Client: What surface of the target does the binder cover? The target is a bacterial histidine phosphatase family protein, and the binder is a 71-residue minibinder.

Target: MTKSPPTTVFLLRHGQTVNTLDGKFRYNGHIDVEVTDESLETMRSIARQLEAKHITHIYSSNLRRSQAGAAVIADQLELPLTPLSAFREIKMGCWEGLTYDEVKERYPEQIKKKFTDFINYRIPGGETIPEVENRVFNQLDELLHTHSGEQLVIVAHGGINMLIICRALQMAATNIFRLKQDFCCVNQLDYYHDFVQVNLVNSPCLP

Starting binder: MIKYDPTEQEIEDFGGSAEEAEETADRVLDLLEEFPESKASQVGYHFVMAAGTSGVQDFVLKVVDHWLKNR

Predicted starting complex, target first:
Amino acid sequence: MTKSPPTTVFLLRHGQTVNTLDGKFRYNGHIDVEVTDESLETMRSIARQLEAKHITHIYSSNLRRSQAGAAVIADQLELPLTPLSAFREIKMGCWEGLTYDEVKERYPEQIKKKFTDFINYRIPGGETIPEVENRVFNQLDELLHTHSGEQLVIVAHGGINMLIICRALQMAATNIFRLKQDFCCVNQLDYYHDFVQVNLVNSPCLP
Amino acid sequence: MIKYDPTEQEIEDFGGSAEEAEETADRVLDLLEEFPESKASQVGYHFVMAAGTSGVQDFVLKVVDHWLKNR
Repeated sequence: MTKSPPTTVFLLRHGQTVNTLDGKFRYNGHIDVEVTDESLETMRSIARQLEAKHITHIYSSNLRRSQAGAAVIADQLELPLTPLSAFREIKMGCWEGLTYDEVKERYPEQIKKKFTDFINYRIPGGETIPEVENRVFNQLDELLHTHSGEQLVIVAHGGINMLIICRALQMAATNIFRLKQDFCCVNQLDYYHDFVQVNLVNSPCLP
Repeated sequence: MIKYDPTEQEIEDFGGSAEEAEETADRVLDLLEEFPESKASQVGYHFVMAAGTSGVQDFVLKVVDHWLKNR
């Protein structure tokens, strides 16, 4: 009998975005904001820690904030970066670029509907949670099949990472906010044939 | 009307200004007053998706817990 090595995914969140520097929080979604230089230095530190992990492939969301950190890792590890649209953050539609107060003022009925059913209510121009799950999980499953037994890096977003981890834990998406995903955090998921082990969640560094 | 007065330690853990922490608490409480049967995960969508940090997430959950205990 032979042991099949797991497929390991190091799942990262991009760093702090420049539009948070004024102290106000905004719904980014698919808006293509940049990250701070400080967050790229943090990604360099993580990249050095990944050198010992035998990474074979690096993927990211194709939004600039995820690509920037992933590019730092790709440069350090001397590997190509493949950006993928399937890993984009949850599309927030007409809320994109707005603060909570601006959404509340402009779209109070949308606040109510999203608050009562955040899974199935679609913000106009945006996505439902099942639609995000479909694109993310189809892409993830394709990568897991293609790279069986290898070690991958994926740099994505807070909402995306929470959904991936929920699936790994067999946790309903209604519970995604039981998880934390800080800027530049590292998660580690080891995929076996019919089992996934969540080895690390929301860490500032690799063990 | 339920109010939340963050401590100095909670403001530090929040990672922003005292004013932003106080405003966030008011926003959470206003939402809960309008939707008193809601769960913490529903509140989380509105603030965690915008804020994106453990400090803000932890703070929001403390405000939700306070409201649940005092409603």

Consultant: It covers a largely aromatic stretch, including the target's Phe25, Tyr27, Trp95, Tyr100, Phe115 and Phe177, bordered by charged residues such as Asp101, Lys180 and Asp182. Every structure and outcome here is computed, with no laboratory measurement behind it.

Client: The binder's Ser54, in helix 4, touches the target's Lys180 and hydrogen-bonds to Asp182. By your best estimate, does Ser54Phe strengthen, weaken or preserve binding?

Consultant: It weakens it greatly, by this estimate. No reliable bound arrangement emerges, so there are no new contacts to read. Phenylalanine lacks serine's hydroxyl and is probably too bulky here.

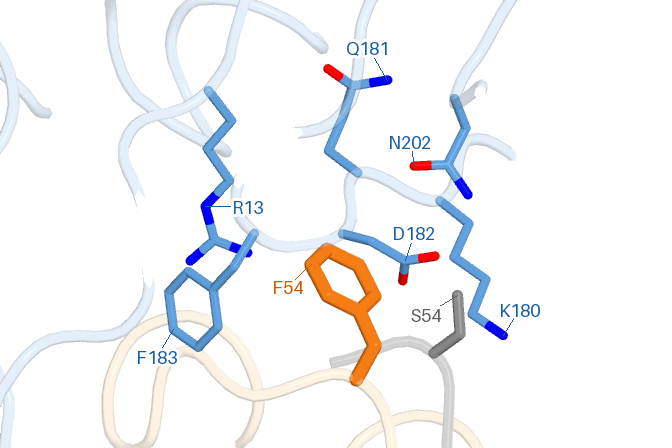
Ser54Phe near the target's Lys180, Asp182 and Phe183, with the old side chain gray, the new one orange and target residues blue. In every panel, a dashed line is a polar contact in that particular model; a bond that most other predictions lack is treated as absent in the text.

Client: Does Ser54Asp, replacing the same partner of Asp182, hurt or help?

Consultant: It is predicted to hurt. Asp54 hydrogen-bonds to the backbone of the target's Phe183, but loses the bonds to Asp182 and puts a negative charge beside it. The binder's Gly52 also loses its bond to the target's Arg13. Charge repulsion likely contributes.

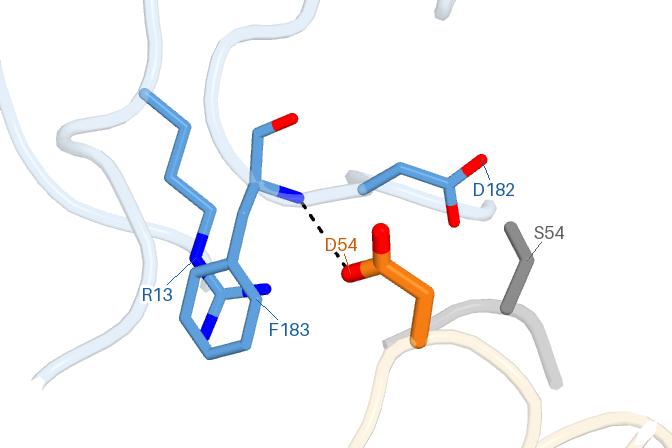
Ser54Asp with the target's Arg13, Asp182 and Phe183, the old binder overlaid on the new pose.

Client: His46, in the binder's helix 3, lies against the target's Trp95, Tyr100, Ile111, Lys114 and Phe115, and hydrogen-bonds to Tyr27 and the Phe115 backbone. Is binding lost with His46Met?

Consultant: No, a gain is predicted, and this variant becomes the incumbent, the best design so far. Met46 gives up Lys114 and the bond to Phe115, but keeps the other packing and its backbone bond to Tyr27. A flexible, nonpolar chain probably suits this greasy pocket better than a polar ring.

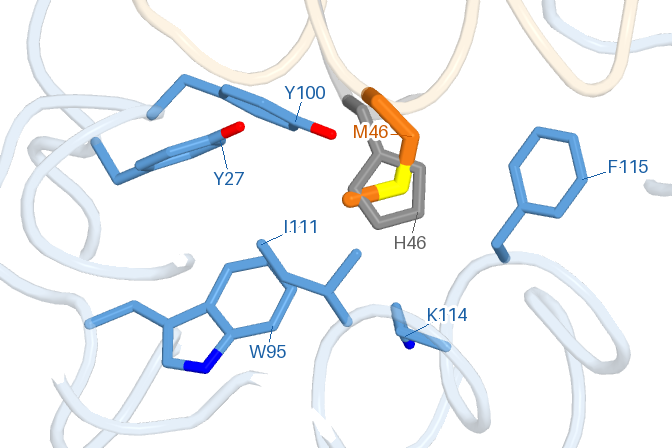
His46Met among the target's Tyr27, Trp95, Tyr100, Ile111, Lys114 and Phe115.

Client: The binder's Gln42, also in helix 3, rests on the target's Phe115. Predict the effect of Gln42Asp on complex formation.

Consultant: It is predicted to be essentially unaffected, so the incumbent stays. Asp42 still rests on Phe115, a contact that apparently tolerates a shorter, charged side chain.

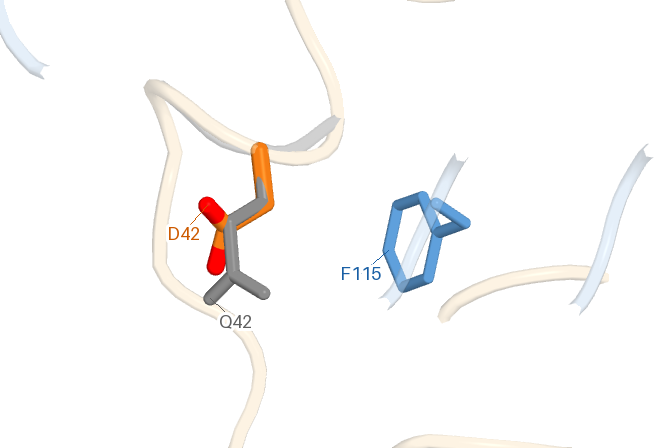
Gln42Asp beside the target's Phe115.

Client: Leu31, in the binder's helix 2, also leans on Phe115. What happens to binding with Leu31Lys?

Consultant: Predicted binding falls sharply. Lys31 leaves Phe115 and only grazes the target's Tyr100 and Ile111, and the binder shifts position. The likely cost is placing a charge where leucine covered an aromatic ring.

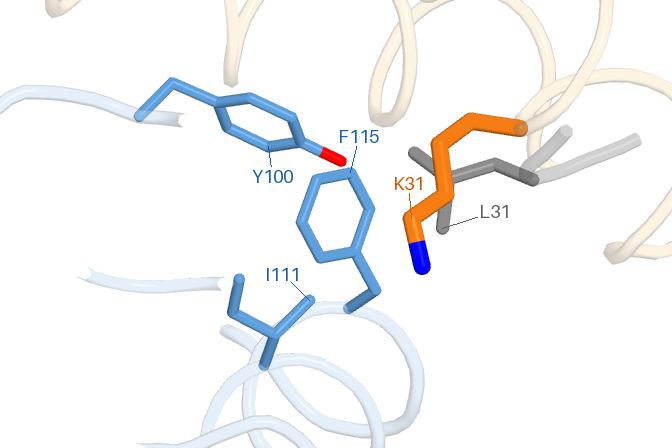
Leu31Lys with the target's Tyr100, Ile111 and Phe115.

Client: The incumbent's Met46 sits among the target's Trp95, Tyr100, Ile111 and Phe115. Is Met46Ala favourable or unfavourable?

Consultant: Strongly unfavourable, in the prediction, which finds no trustworthy placement for the binder. A methyl group presumably leaves the pocket unfilled.

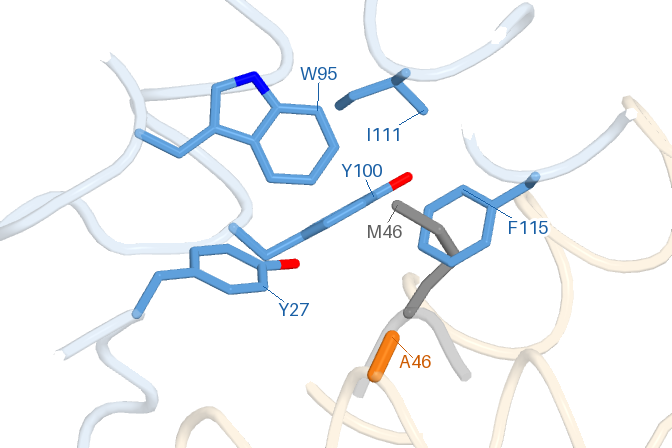
Met46Ala with the target's Tyr27, Trp95, Tyr100, Ile111 and Phe115.

Client: The binder's Arg27, in helix 2, touches the target's Tyr100 and forms a salt bridge with Asp101. Would you estimate that Arg27Asn strengthens, weakens or preserves binding?

Consultant: Strengthens, by this estimate, and it joins Met46 in the new incumbent. Asn27 keeps Tyr100 and hydrogen-bonds to both Asp101 and the target's Lys104. A neutral amide can donate and accept hydrogen bonds, which may suit these opposite charges better than arginine does. Elsewhere, the binder's Ser17, Glu20 and Glu34 gain contacts with the target's Gly23, Phe25 and Lys112, respectively.

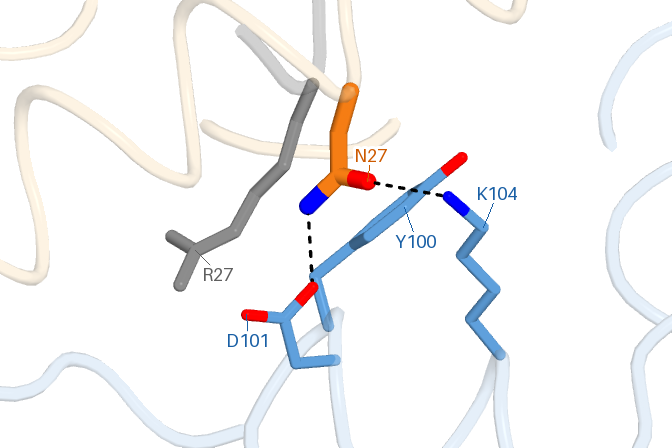
Arg27Asn with the target's Tyr100, Asp101 and Lys104.

Client: Tyr45, in the binder's helix 3, contacts the target's Lys114, Phe118, Ile176 and Phe177. Does Tyr45Phe hurt or help?

Consultant: Neither, as modelled, and the incumbent stands. Phe45 retains Phe118 and Ile176 but loses Lys114 and Phe177. The hydroxyl seems dispensable.

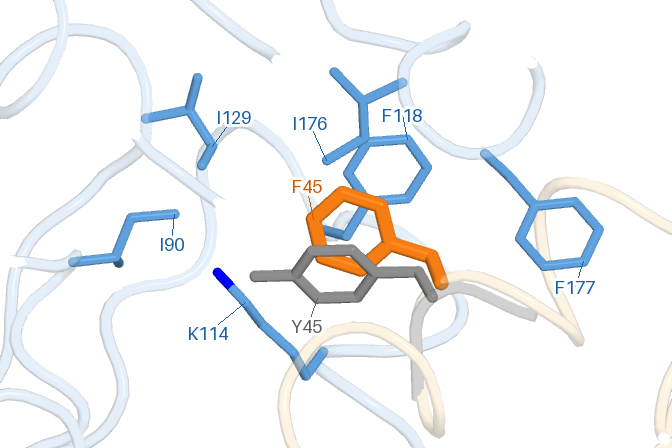
Tyr45Phe with the target's Lys114, Phe118, Ile176 and Phe177.

Client: With Asn27 in place, the binder's Met46 touches the target's Lys114 as well as the rest of its pocket. Is binding lost with Met46Ala on this background?

Consultant: Yes, predicted binding declines, though less steeply than before. Ala46 keeps the backbone bond to the target's Tyr27 and none of the packing. That suggests the side chain matters in its own right.

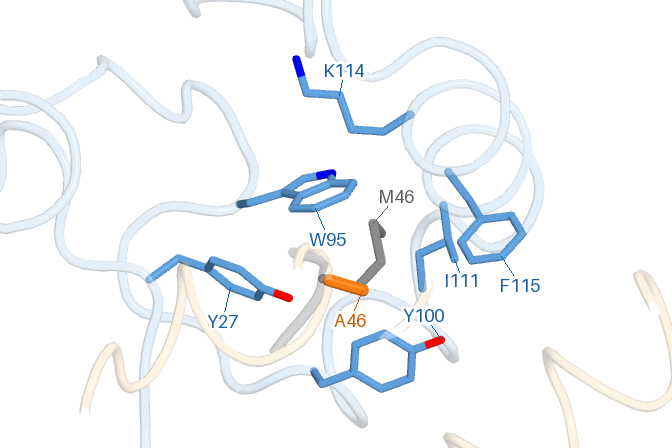
Met46Ala in the Asn27 binder, with the target's Trp95, Tyr100, Ile111, Lys114 and Phe115.

Client: Gly16, in a binder loop, just brushes the target's Gly23 and Phe25. What do you predict for complex formation with Gly16Phe?

Consultant: About the same is expected, so it is not carried forward. Phe16 lies against the target's Thr20, Gly23, Lys24 and Phe25. The contacts don't explain why the added packing brings no clear gain.

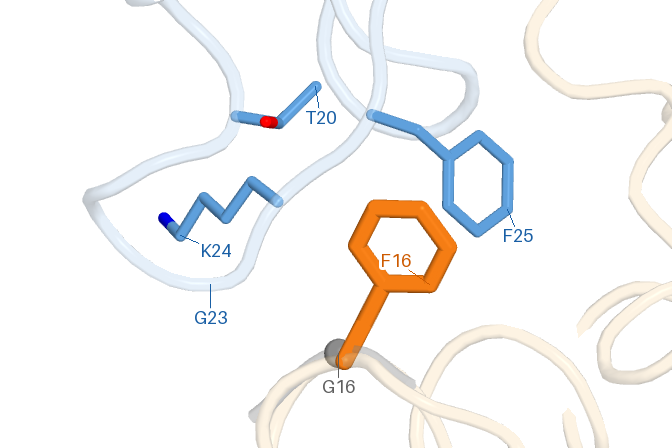
Gly16Phe beside the target's Thr20, Gly23, Lys24 and Phe25.

Client: Back at the binder's Met46, in the pocket around the target's Trp95 and Phe115, what happens with Met46Asn?

Consultant: Binding is predicted to decrease. Asn46 keeps the backbone bond to the target's Tyr27 but packs only against Tyr100. It is probably too short and polar, consistent with methionine also outdoing alanine and histidine.

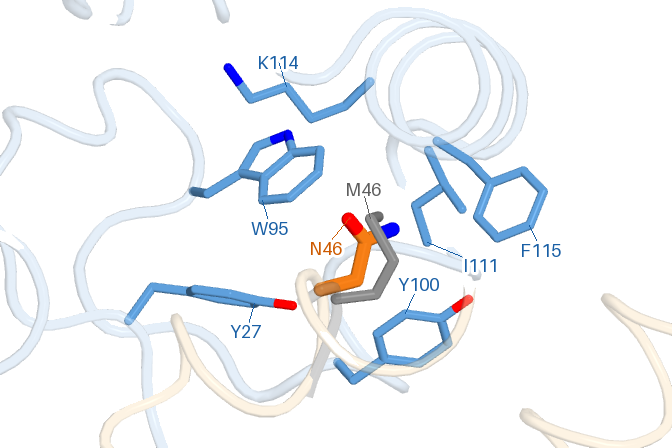
Met46Asn among the target's Tyr27, Trp95, Tyr100, Ile111 and Phe115.

Client: The binder's Ser54 still touches the target's Lys180 and bonds to Asp182 through both backbone and side chain. Is Ser54Gln favourable or unfavourable?

Consultant: Very unfavourable, as computed. Gln54 still hydrogen-bonds to Asp182, but the backbone bond and the Lys180 contact go, and the binder moves. Since aromatic, acidic and neutral polar replacements all fare worse, serine's small size probably matters.

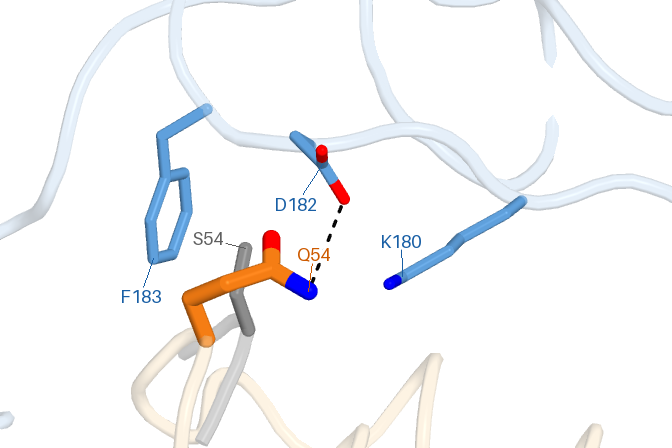
Ser54Gln with the target's Lys180, Asp182 and Phe183, the old binder overlaid on the new pose.

Client: Glu20, in the binder's helix 2, touches the target's Lys24 and hydrogen-bonds to the Phe25 backbone. What is your estimate for Glu20Pro: stronger, weaker or preserved?

Consultant: Weaker, by this estimate. Pro20 touches the target's Gly23 and Lys24 but makes no bond to Phe25, and the binder's Ser17 loses its hold on Gly23. Proline's rigid ring may disturb the helix and the loop before it.

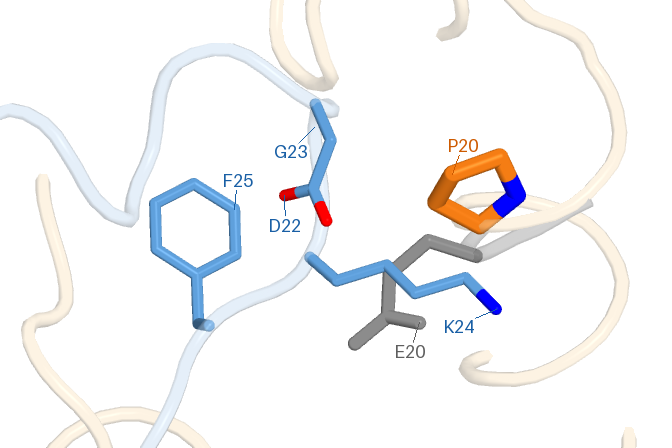
Glu20Pro beside the target's Gly23, Lys24 and Phe25.

Client: The binder's Asp30, in helix 2, forms a salt bridge with the target's Lys104. Does Asp30Ser hurt or help?

Consultant: Neither, by the prediction, so the incumbent is unchanged. Ser30 scarcely reaches Lys104. The salt bridge apparently adds little, perhaps because water competes for both charges.

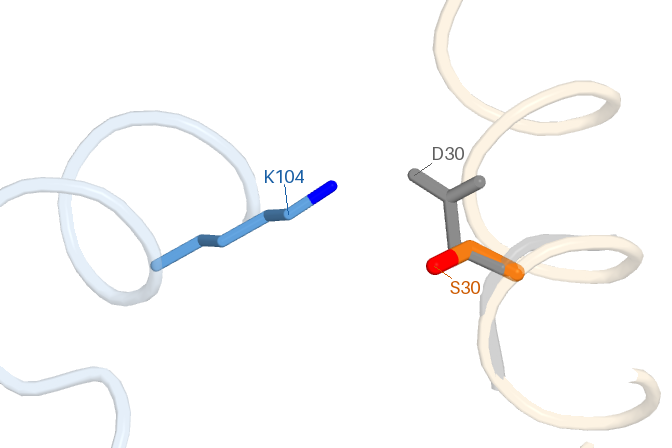
Asp30Ser near the target's Lys104.

Client: Glu23, in the same binder helix, sits against the target's like-charged Asp101. Is binding lost with Glu23Lys?

Consultant: No, it is predicted to be preserved, and the incumbent remains. Lys23 forms a salt bridge with Asp101, while the binder's Glu20 loses its bond to the target's Phe25. These may offset each other, or this charge pair may simply matter little.

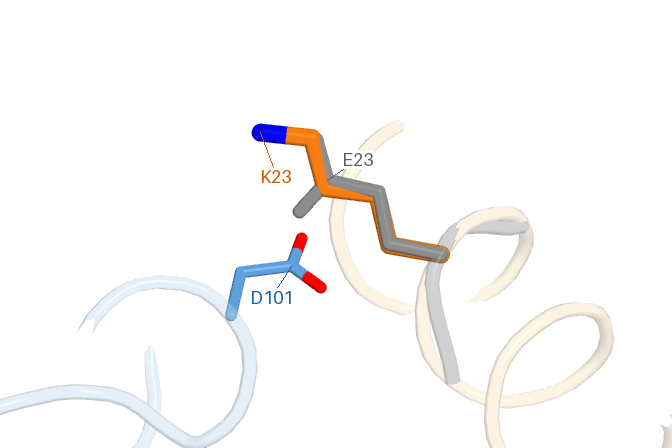
Glu23Lys beside the target's Asp101.

Client: Phe35, in a binder loop, contacts the target's Lys112, Phe115 and Thr116. Predict the outcome of Phe35Tyr for complex formation.

Consultant: It is predicted to change little, and the mutation is not kept. Tyr35 holds on to Phe115 and Thr116, although both it and the binder's Glu34 lose packing against Lys112. Either aromatic ring seems adequate.

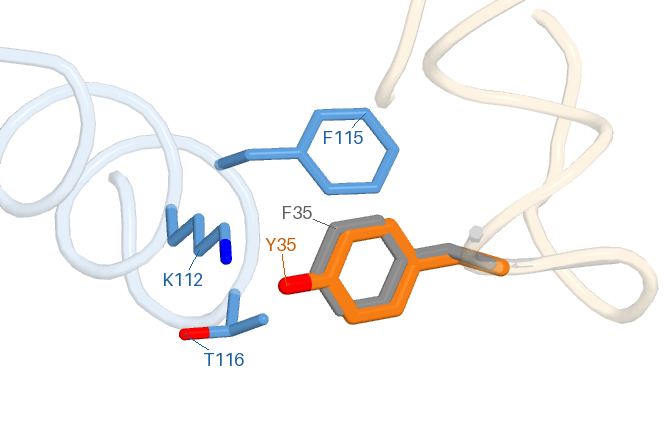
Phe35Tyr with the target's Lys112, Phe115 and Thr116.

Client: Which design comes out best overall?

Consultant: The one carrying His46Met + Arg27Asn. Its predicted binding is far better than that of the starting design, and its interface is modelled with confidence.

Final binder: MIKYDPTEQEIEDFGGSAEEAEETADNVLDLLEEFPESKASQVGYMFVMAAGTSGVQDFVLKVVDHWLKNR

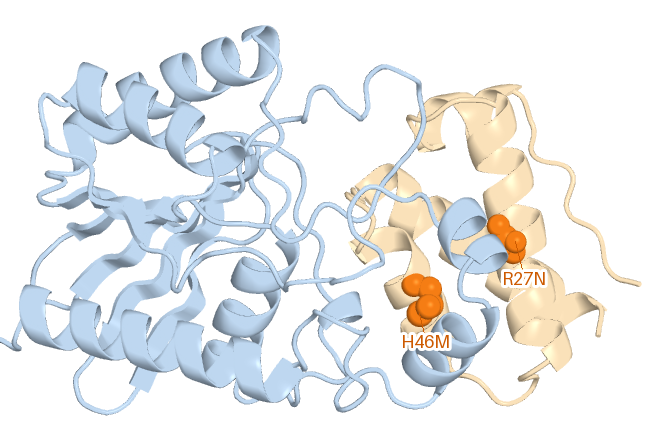
The whole final complex, target pale blue and binder pale orange, with the side chains at binder positions 27 and 46 as orange spheres.

Client: So what does this target want from a binder?

Consultant: The predictions favour a well-filled hydrophobic centre. Binder position 46 does best with a long, nonpolar methionine among the target's Trp95, Tyr100, Ile111 and Phe115, and position 31 with leucine covering Phe115. At the polar margins, they favour a small serine at 54 against the target's Asp182, and asparagine at 27 linking the target's Asp101 and Lys104.

They disfavour short or polar side chains at 46, lysine at 31, larger or acidic residues at 54, and proline at 20. Binder positions 16, 23, 30, 35, 42 and 45 tolerate the mutations tried, although 35 and 45 stay aromatic throughout. Extra packing at 16 and a new salt bridge at 23 bring no clear predicted gain, so an added contact is not enough to make a design better.